Interviewer: The design is an 88-residue minibinder, and its target is a bacterial response regulatory domain-containing protein.

Target: METSPKSILIIDDEEAIVLLLTTIFGLYGYTSHSCTQPLHAFRMAEELKPDLIILDIAMPEKDGYEICVELKASPSTRNIPIIMLTALALNQDRRKGLEAGADGFVFKPFDPQVVMAEIGRLLS

Starting binder: QEEEELSIDEKVEALFELLAIYNLLPKEGKKAFKKFLKADEEDVEELIEEVLSYIPDVPPSRRRFLIEILREVYEEFRRIREAEEEEQ

Predicted complex (target, then binder):
């Protein structure tokens, strides 16, 4: 029985970022799913049961902290690791992410070694 | 006359470079990038030039490299959309 590739759900309202991350993760052998509509993020995570979630903080209608809190509150999704994407200049984003239950952080602009190391750490 | 495809590691590095560039683009440049991704094939070269116009201080050799990578991103986007349409 062959193991399925690990799956990543990318939650970010910017289509360009989602496309670039999807392409990167595919080259590493991951399967990616995207959610550009923050209001649908919880339902998609519950249905897909991804192995890891990449979650942008600043989104219209529903920010990444709210989504993180929802995911960590539900038994069906609370064990899925969440990496939040944060701006370096906003230290309060990191503190709020930790309070929301985030498992890791990656600062924009992204460093490839940091991004892939966080993913590997949380999927191990 | 030899066309050399980028290795997986080279593609990943280039894609992360584009991601970093995108995040630093002004609003107009991000809009141009999104327009480029949705372009018809006949317009894509013009829109690549528009995207590059928002990236300051690019040496000529790096500019040529970025053009090649932007073409690959465009083609990957089209492949992904075509695959998704066939899975419905």
């Amino acid at each position: 029985m062959e193991t399925s590739p690990k799956s990543i759900l990318i939650i970010d309202d910017e289509e360009a970022i989602v496309l670039l991350l999807t392409t990167i993760f595919g080259l590493y052998g991951y399967t990616s799913h995207s959610c550009t509509q923050p209001l649908h993020a919880f339902r998609m995570a519950e249905e897909l049961k991804p192995d890891l979630i990449i979650l942008d903080i600043a989104m219209p209608e529903k920010d990444g902290y709210e989504i993180c809190v929802e995911l960590k509150a539900s038994p069906s999704t609370r064990n899925i690791p969440i990496i939040m994407l944060t701006a370096l200049a906003l230290n309060q984003d990191r503190r709020k992410g930790l309070e929301a239950g985030a498992d890791g952080f990656v600062f924009k602009p992204f460093d490839p070694q940091v991004v892939m190391a966080e993913i590997g750490r949380l999927l191990s | 006359q030899e066309e050399e495809e980028l290795s997986i590691d080279e593609k990943v590095e280039a894609l992360f470079e584009l991601l970093a560039i995108y995040n630093l683009l002004p609003k107009e440049g991000k809009k141009a990038f999104k327009k480029f991704l949705k372009a018809d094939e006949e317009d894509v070269e013009e829109l690549i030039e528009e995207v590059l116009s928002y990236i300051p201080d690019v040496p000529p050799s790096r500019r040529r490299f970025l053009i090649e990578i932007l073409r690959e991103v465009y083609e990957e986007f089209r492949r992904i959309r075509e695959a998704e349409e066939e899975e419905q």

How does the binder sit?

Designer: Every structure and effect on binding here comes from computation, not measurement. On binder helix 1, Val12, Leu15, Phe16 and Leu19 cover a hydrophobic target patch that includes Leu20, Ile24, Leu27 and Phe110, while binder Tyr22 hydrogen-bonds to target Glu14. Helices 2 and 4 add contacts around target Ala16 and Leu19.

Interviewer: Binder Leu15 touches target Thr23 and Ile24, and binder Leu37 touches target Ala16 and Leu19. Does p.Leu15Ile with p.Leu37Val make it bind better?

Designer: No, predicted binding stays about the same, so the start remains the current lead. Ile15 adds target Leu20, while the shorter Val37 loses target Ala16. The two effects may offset each other.

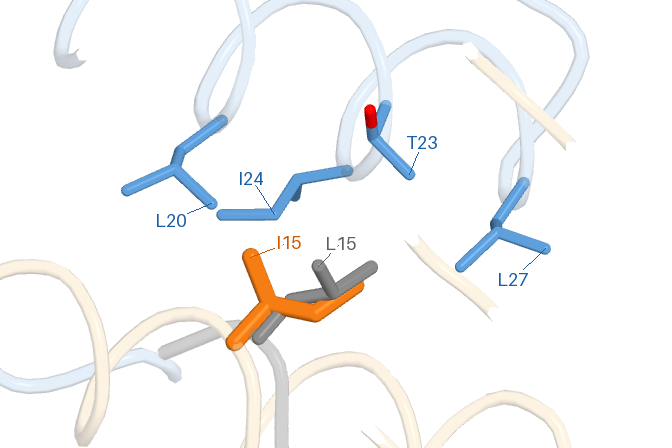
Binder swap p.Leu15Ile, with the old side chain gray, the new one orange, and target Leu20, Thr23, Ile24 and Leu27 blue. Only one of the repeated predictions is pictured each time, with dashes for its possible hydrogen bonds; a bond that most other predictions lack is treated as absent in the text.

Interviewer: Binder Lys38 forms a salt bridge with target Glu15. Judge the p.Lys38Arg variant: does binding drop?

Designer: No, it holds steady in the prediction, and the swap is not kept. Arginine makes the same bridge, so either positive side chain seems to serve.

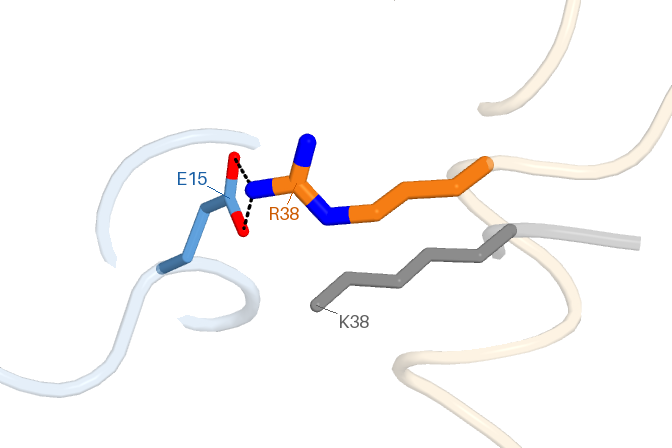
Binder swap p.Lys38Arg with target Glu15.

Interviewer: Binder Asn23 grazes target Ile17 and Lys108, and binder Glu76 rests on target Thr23. Where does p.Asn23Glu with p.Glu76Arg stand against the current lead?

Designer: Level in computed binding, so neither stays. Glu23 forms a salt bridge with target Lys108 but also sits near the negative target Glu14, which may cancel the benefit. Arg76 still rests on target Thr23.

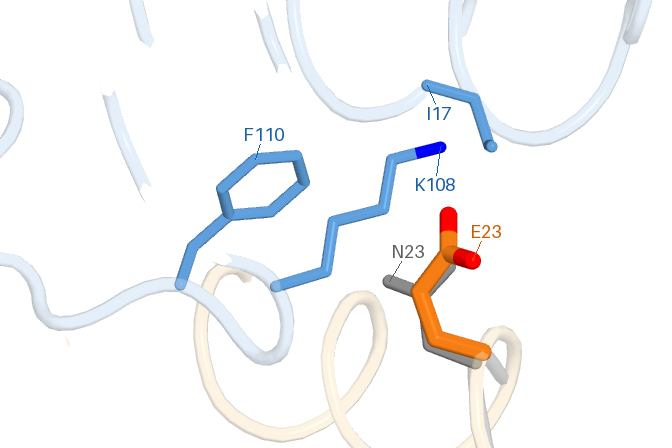
Binder swap p.Asn23Glu with target Ile17, Lys108 and Phe110.

Interviewer: Binder Phe16 nestles among target Ile24, Phe110, Pro112 and Val115. Does p.Phe16Gln impair binding?

Designer: Yes, predicted binding is impaired, and Phe16 stays. Glutamine touches only target Asp111 and Pro112, and binder Leu19 loses target Leu21. A polar amide is probably a poor substitute for a ring in this hydrophobic pocket.

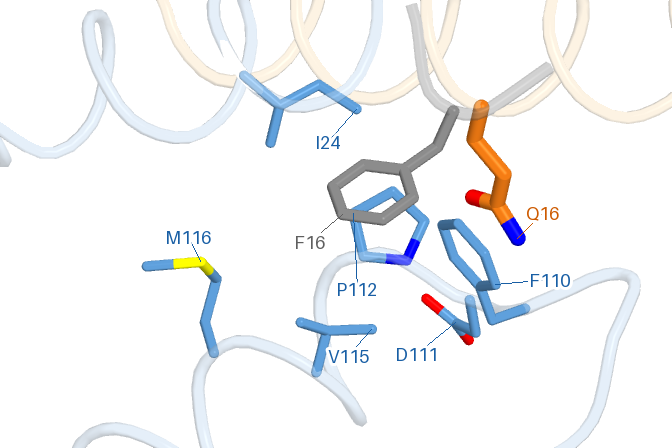
Binder swap p.Phe16Gln with target Ile24, Phe110, Asp111, Pro112, Val115 and Met116.

Interviewer: Take that same Phe16, plus binder Lys38 with its bridge to target Glu15. Gain, loss or no change from p.Phe16Pro with p.Lys38Gln?

Designer: A large predicted loss, and both are discarded. The binder cannot be placed reliably, so there are no new contacts to read. Proline removes the ring and may distort helix 1, while glutamine removes a charge, but their shares can't be separated.

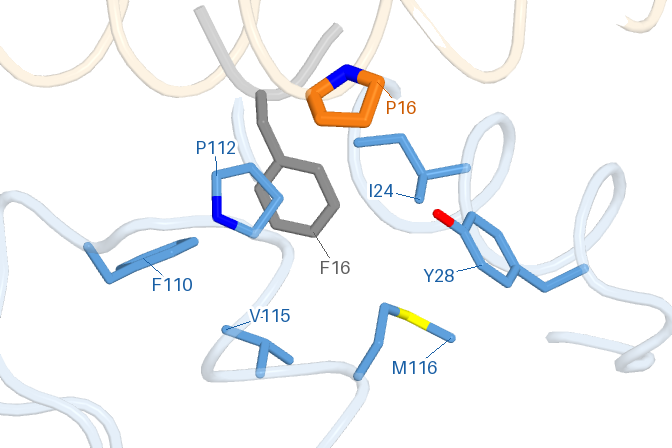
Binder swap p.Phe16Pro with target Ile24, Tyr28, Phe110, Pro112, Val115 and Met116.

Interviewer: Binder Ile8 just brushes target Leu27, and binder Val73 lies against target Leu20. Would p.Ile8Phe with p.Val73Leu be an upgrade?

Designer: Yes, a predicted upgrade, and this variant becomes the current lead. Phe8 lies against target Leu27 and Tyr28, and Leu73 reaches both target Leu19 and Leu20. Covering more hydrophobic surface plausibly helps, though this pair doesn't show which swap matters.

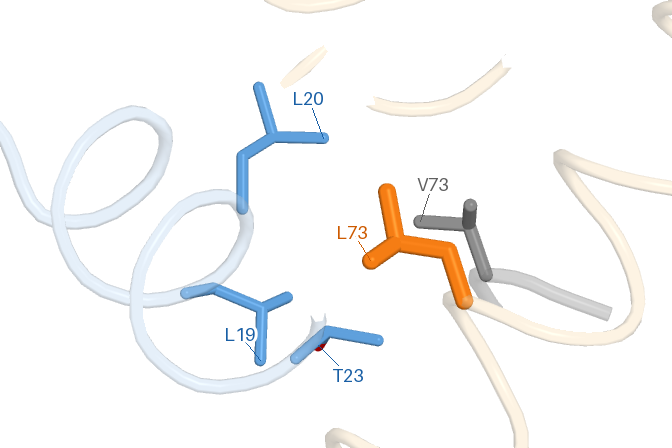
Binder swap p.Val73Leu with target Leu19, Leu20 and Thr23.

Interviewer: Binder Ala20 hardly reaches target Pro109, and binder Asn23 still grazes target Ile17 and Lys108. Does p.Ala20Asn with p.Asn23Glu improve binding?

Designer: Yes, modelled binding goes up, and both join the current lead. Asn20 meets target Pro109 and Phe110 and hydrogen-bonds to the latter's backbone. Glu23 touches target Ile17 and bridges to target Lys108. Together they seem to secure that target loop. Glu23 brought no gain in its earlier pairing, which hints that Asn20 matters, but the surrounding design differs too.

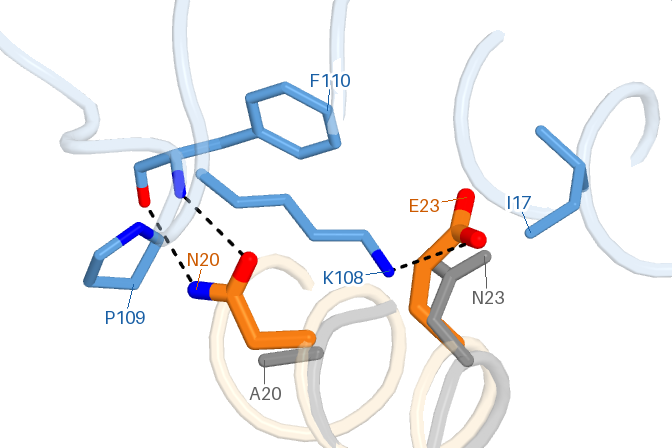
Binder swaps p.Asn23Glu and p.Ala20Asn with target Ile17, Lys108, Pro109 and Phe110.

Interviewer: Binder Leu15 sits on target Thr23 and Ile24, while binder Glu76 now only skims target Leu19 and Thr23. Does binding drop with p.Leu15Ile and p.Glu76Lys?

Designer: Yes, it is predicted to drop, so the current lead stands. Ile15 keeps only target Ile24, Lys76 skims target Thr23, and binder Val12 loses a contact it had picked up with target Pro112. Isoleucine's branching may fit less well here, but an earlier variant tolerated it, so the cause is uncertain.

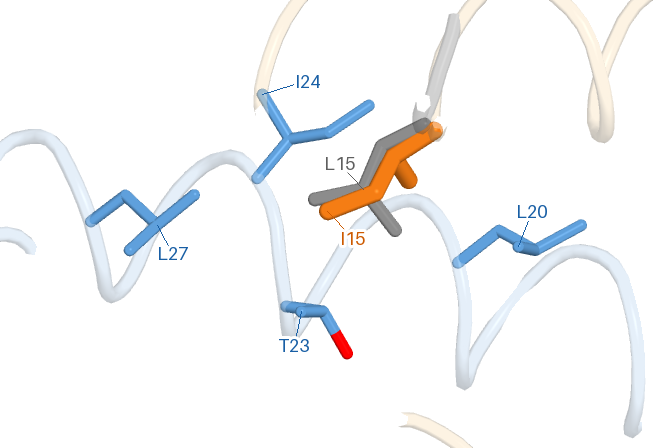
Binder swap p.Leu15Ile with target Leu20, Thr23, Ile24 and Leu27.

Interviewer: Binder Lys11 leans on target Leu27, and binder Glu23 engages target Ile17 and Lys108. Where does p.Lys11Glu with p.Glu23Asp stand?

Designer: Level with the current lead in the prediction, and neither is adopted. Glu11 still leans on target Leu27. The shorter Asp23 loses target Ile17 but keeps its salt bridge, and binder Lys34 gains one with target Glu14. Charge may matter more than length at binder position 23.

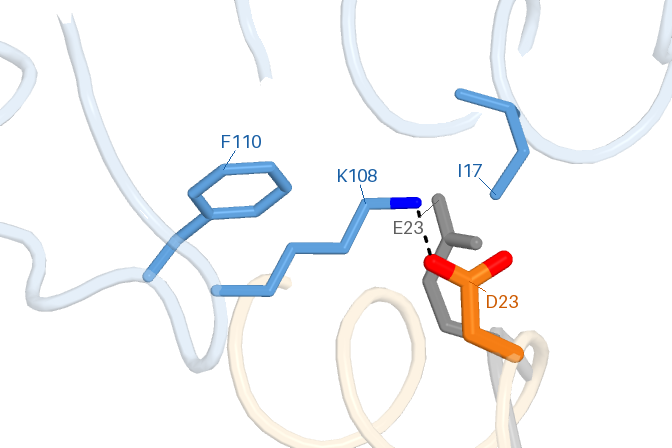
Binder swap p.Glu23Asp with target Ile17, Lys108 and Phe110.

Interviewer: Binder Leu18 contacts target Leu20, and binder Lys38 pairs with target Glu15. Does p.Leu18Glu with p.Lys38Arg impair binding?

Designer: Yes, computed binding is severely impaired, and the variant is dropped. Arg38 keeps the bridge, but Glu18 scarcely reaches target Leu20. Since arginine alone was neutral earlier, Glu18 is the likely cause, putting a charge where a hydrophobic contact was.

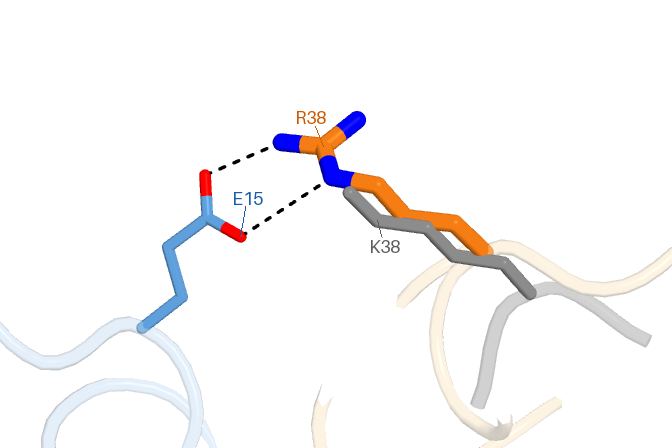
Binder swap p.Lys38Arg beside target Glu15.

Interviewer: Binder Phe8 covers target Leu27 and Tyr28, and binder Asn20 meets target Pro109 and Phe110. Gain, loss or no change from p.Phe8Tyr with p.Asn20Phe?

Designer: A predicted loss, so neither is kept. Tyr8 hydrogen-bonds to the backbone of target Leu27 and Tyr28 but lies against only the former. Phe20 touches just target Pro109. Binder Val12 trades target Pro112 for Leu27, and binder Glu23 loses target Ile17. Losing the hydrogen bond to target Phe110 is a plausible cause, though neither swap is isolated.

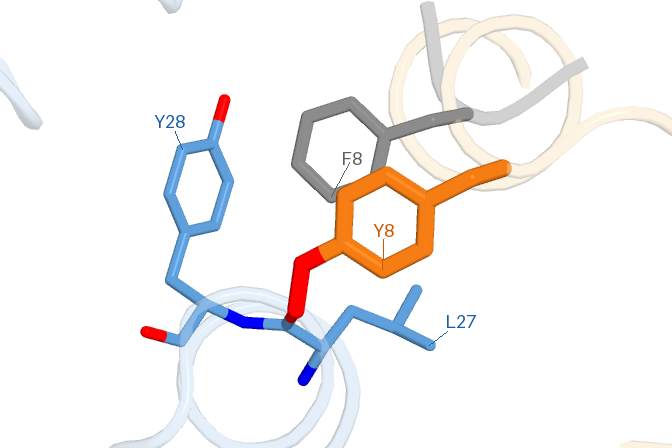
Binder swap p.Phe8Tyr with target Leu27 and Tyr28.

Interviewer: Binder Ala14 has no consistent contact with the target. Would p.Ala14Gly be an upgrade?

Designer: Yes, a computed upgrade, and it enters the current lead. Gly14 makes no lasting contact either, and binder Val12 loses target Pro112. The contacts don't explain this gain.

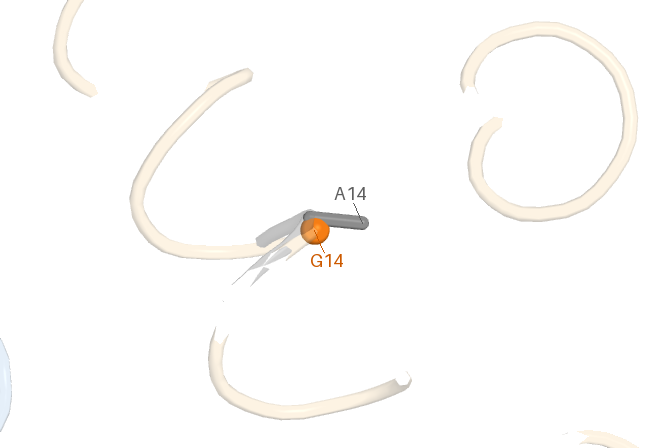
Binder swap p.Ala14Gly, with no target residue near enough to draw.

Interviewer: In this lead, binder Lys38 still bridges to target Glu15. Does p.Lys38Arg make it bind better now?

Designer: No, expected binding stays about the same, and lysine remains. Arginine again preserves the bridge, apparently adding nothing beyond the same charge.

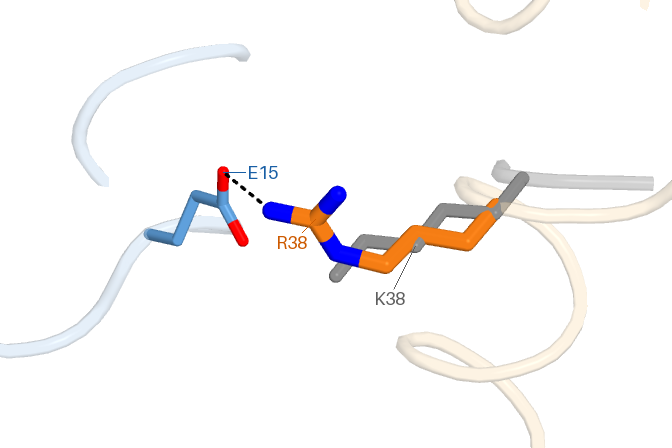
Binder swap p.Lys38Arg near target Glu15.

Interviewer: Binder Glu76 brushes target Thr23, and binder Arg78 has no regular target partner. Does binding drop with p.Glu76Arg and p.Arg78Asn?

Designer: No, predicted binding holds steady, and the current lead is unchanged. Arg76 settles on target Thr23, Asn78 has no partner either, and binder Leu19 gains target Leu21. Both swapped positions appear peripheral.

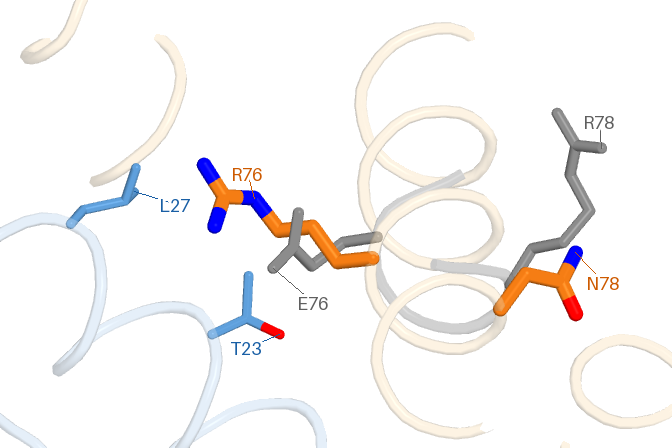
Binder swaps p.Glu76Arg and p.Arg78Asn with target Thr23 and Leu27.

Interviewer: Binder Phe8 lies against target Leu27 and Tyr28. Where does the reversal, p.Phe8Ile, stand?

Designer: Level in modelled binding, so the current lead keeps Phe8. Ile8 only grazes target Leu27, while binder Val12 picks up that contact. The ring seems dispensable here, suggesting that p.Val73Leu supplied much of their earlier joint gain.

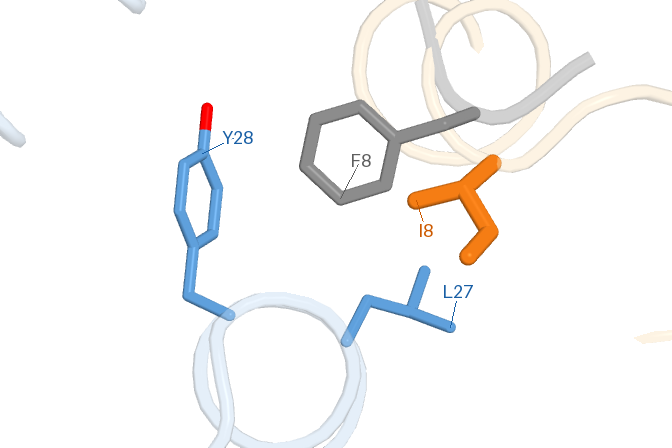
Binder swap p.Phe8Ile with target Leu27 and Tyr28.

Interviewer: Binder Lys30 skims target Glu14, and binder Leu37 sits on target Ala16 and Leu19. Does p.Lys30Phe with p.Leu37Phe impair binding?

Designer: Yes, predicted binding is far weaker, and neither is kept. Phe30 still only skims target Glu14, Phe37 retains only target Leu19, and binder Glu23 loses target Ile17. Val37 also lost target Ala16 in a variant that held level, so ring bulk, or losing a positive charge near the target's acidic residues, is a likelier explanation.

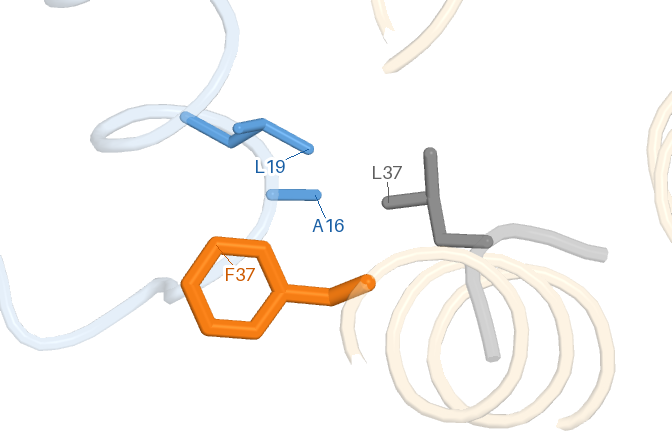
Binder swap p.Leu37Phe with target Ala16 and Leu19.

Interviewer: Which design comes out best overall?

Designer: The one carrying p.Ile8Phe, p.Ala14Gly, p.Ala20Asn, p.Asn23Glu and p.Val73Leu. It is predicted to bind far better than the start, with a confidently modelled interface.

Final binder: QEEEELSFDEKVEGLFELLNIYELLPKEGKKAFKKFLKADEEDVEELIEEVLSYIPDVPPSRRRFLIEILRELYEEFRRIREAEEEEQ

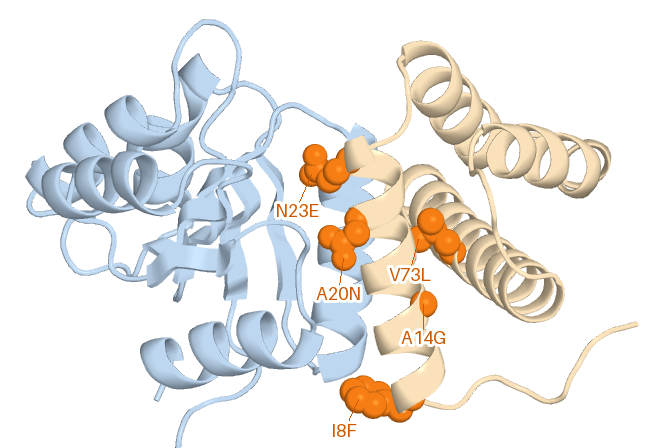
The final complex, with the target pale blue, the binder pale orange and the side chains that differ from the start as orange spheres.

Interviewer: What does this target want from a binder?

Designer: The predictions favor a hydrophobic center with polar partners at its rim. Binder Phe16 fills the pocket by target Phe110, and leucines at binder positions 15, 18, 19, 37 and 73 cover the target helix from Ala16 to Ile24.

At the rim, they favor binder Asn20 bonding to the backbone of target Phe110, together with an acidic residue at binder position 23 facing target Lys108. Lysine or arginine at binder position 38 pairs equally well with target Glu15. Binder Tyr22 keeps its hydrogen bond to target Glu14, though no variant tests it. Binder Gly14 is favored for unclear reasons, and position 8 accepts phenylalanine or isoleucine.

They argue against glutamine or proline at binder position 16 and a negative charge at 18. Phenylalanines at 20, 30 and 37 also warrant caution, though that evidence comes only from paired swaps.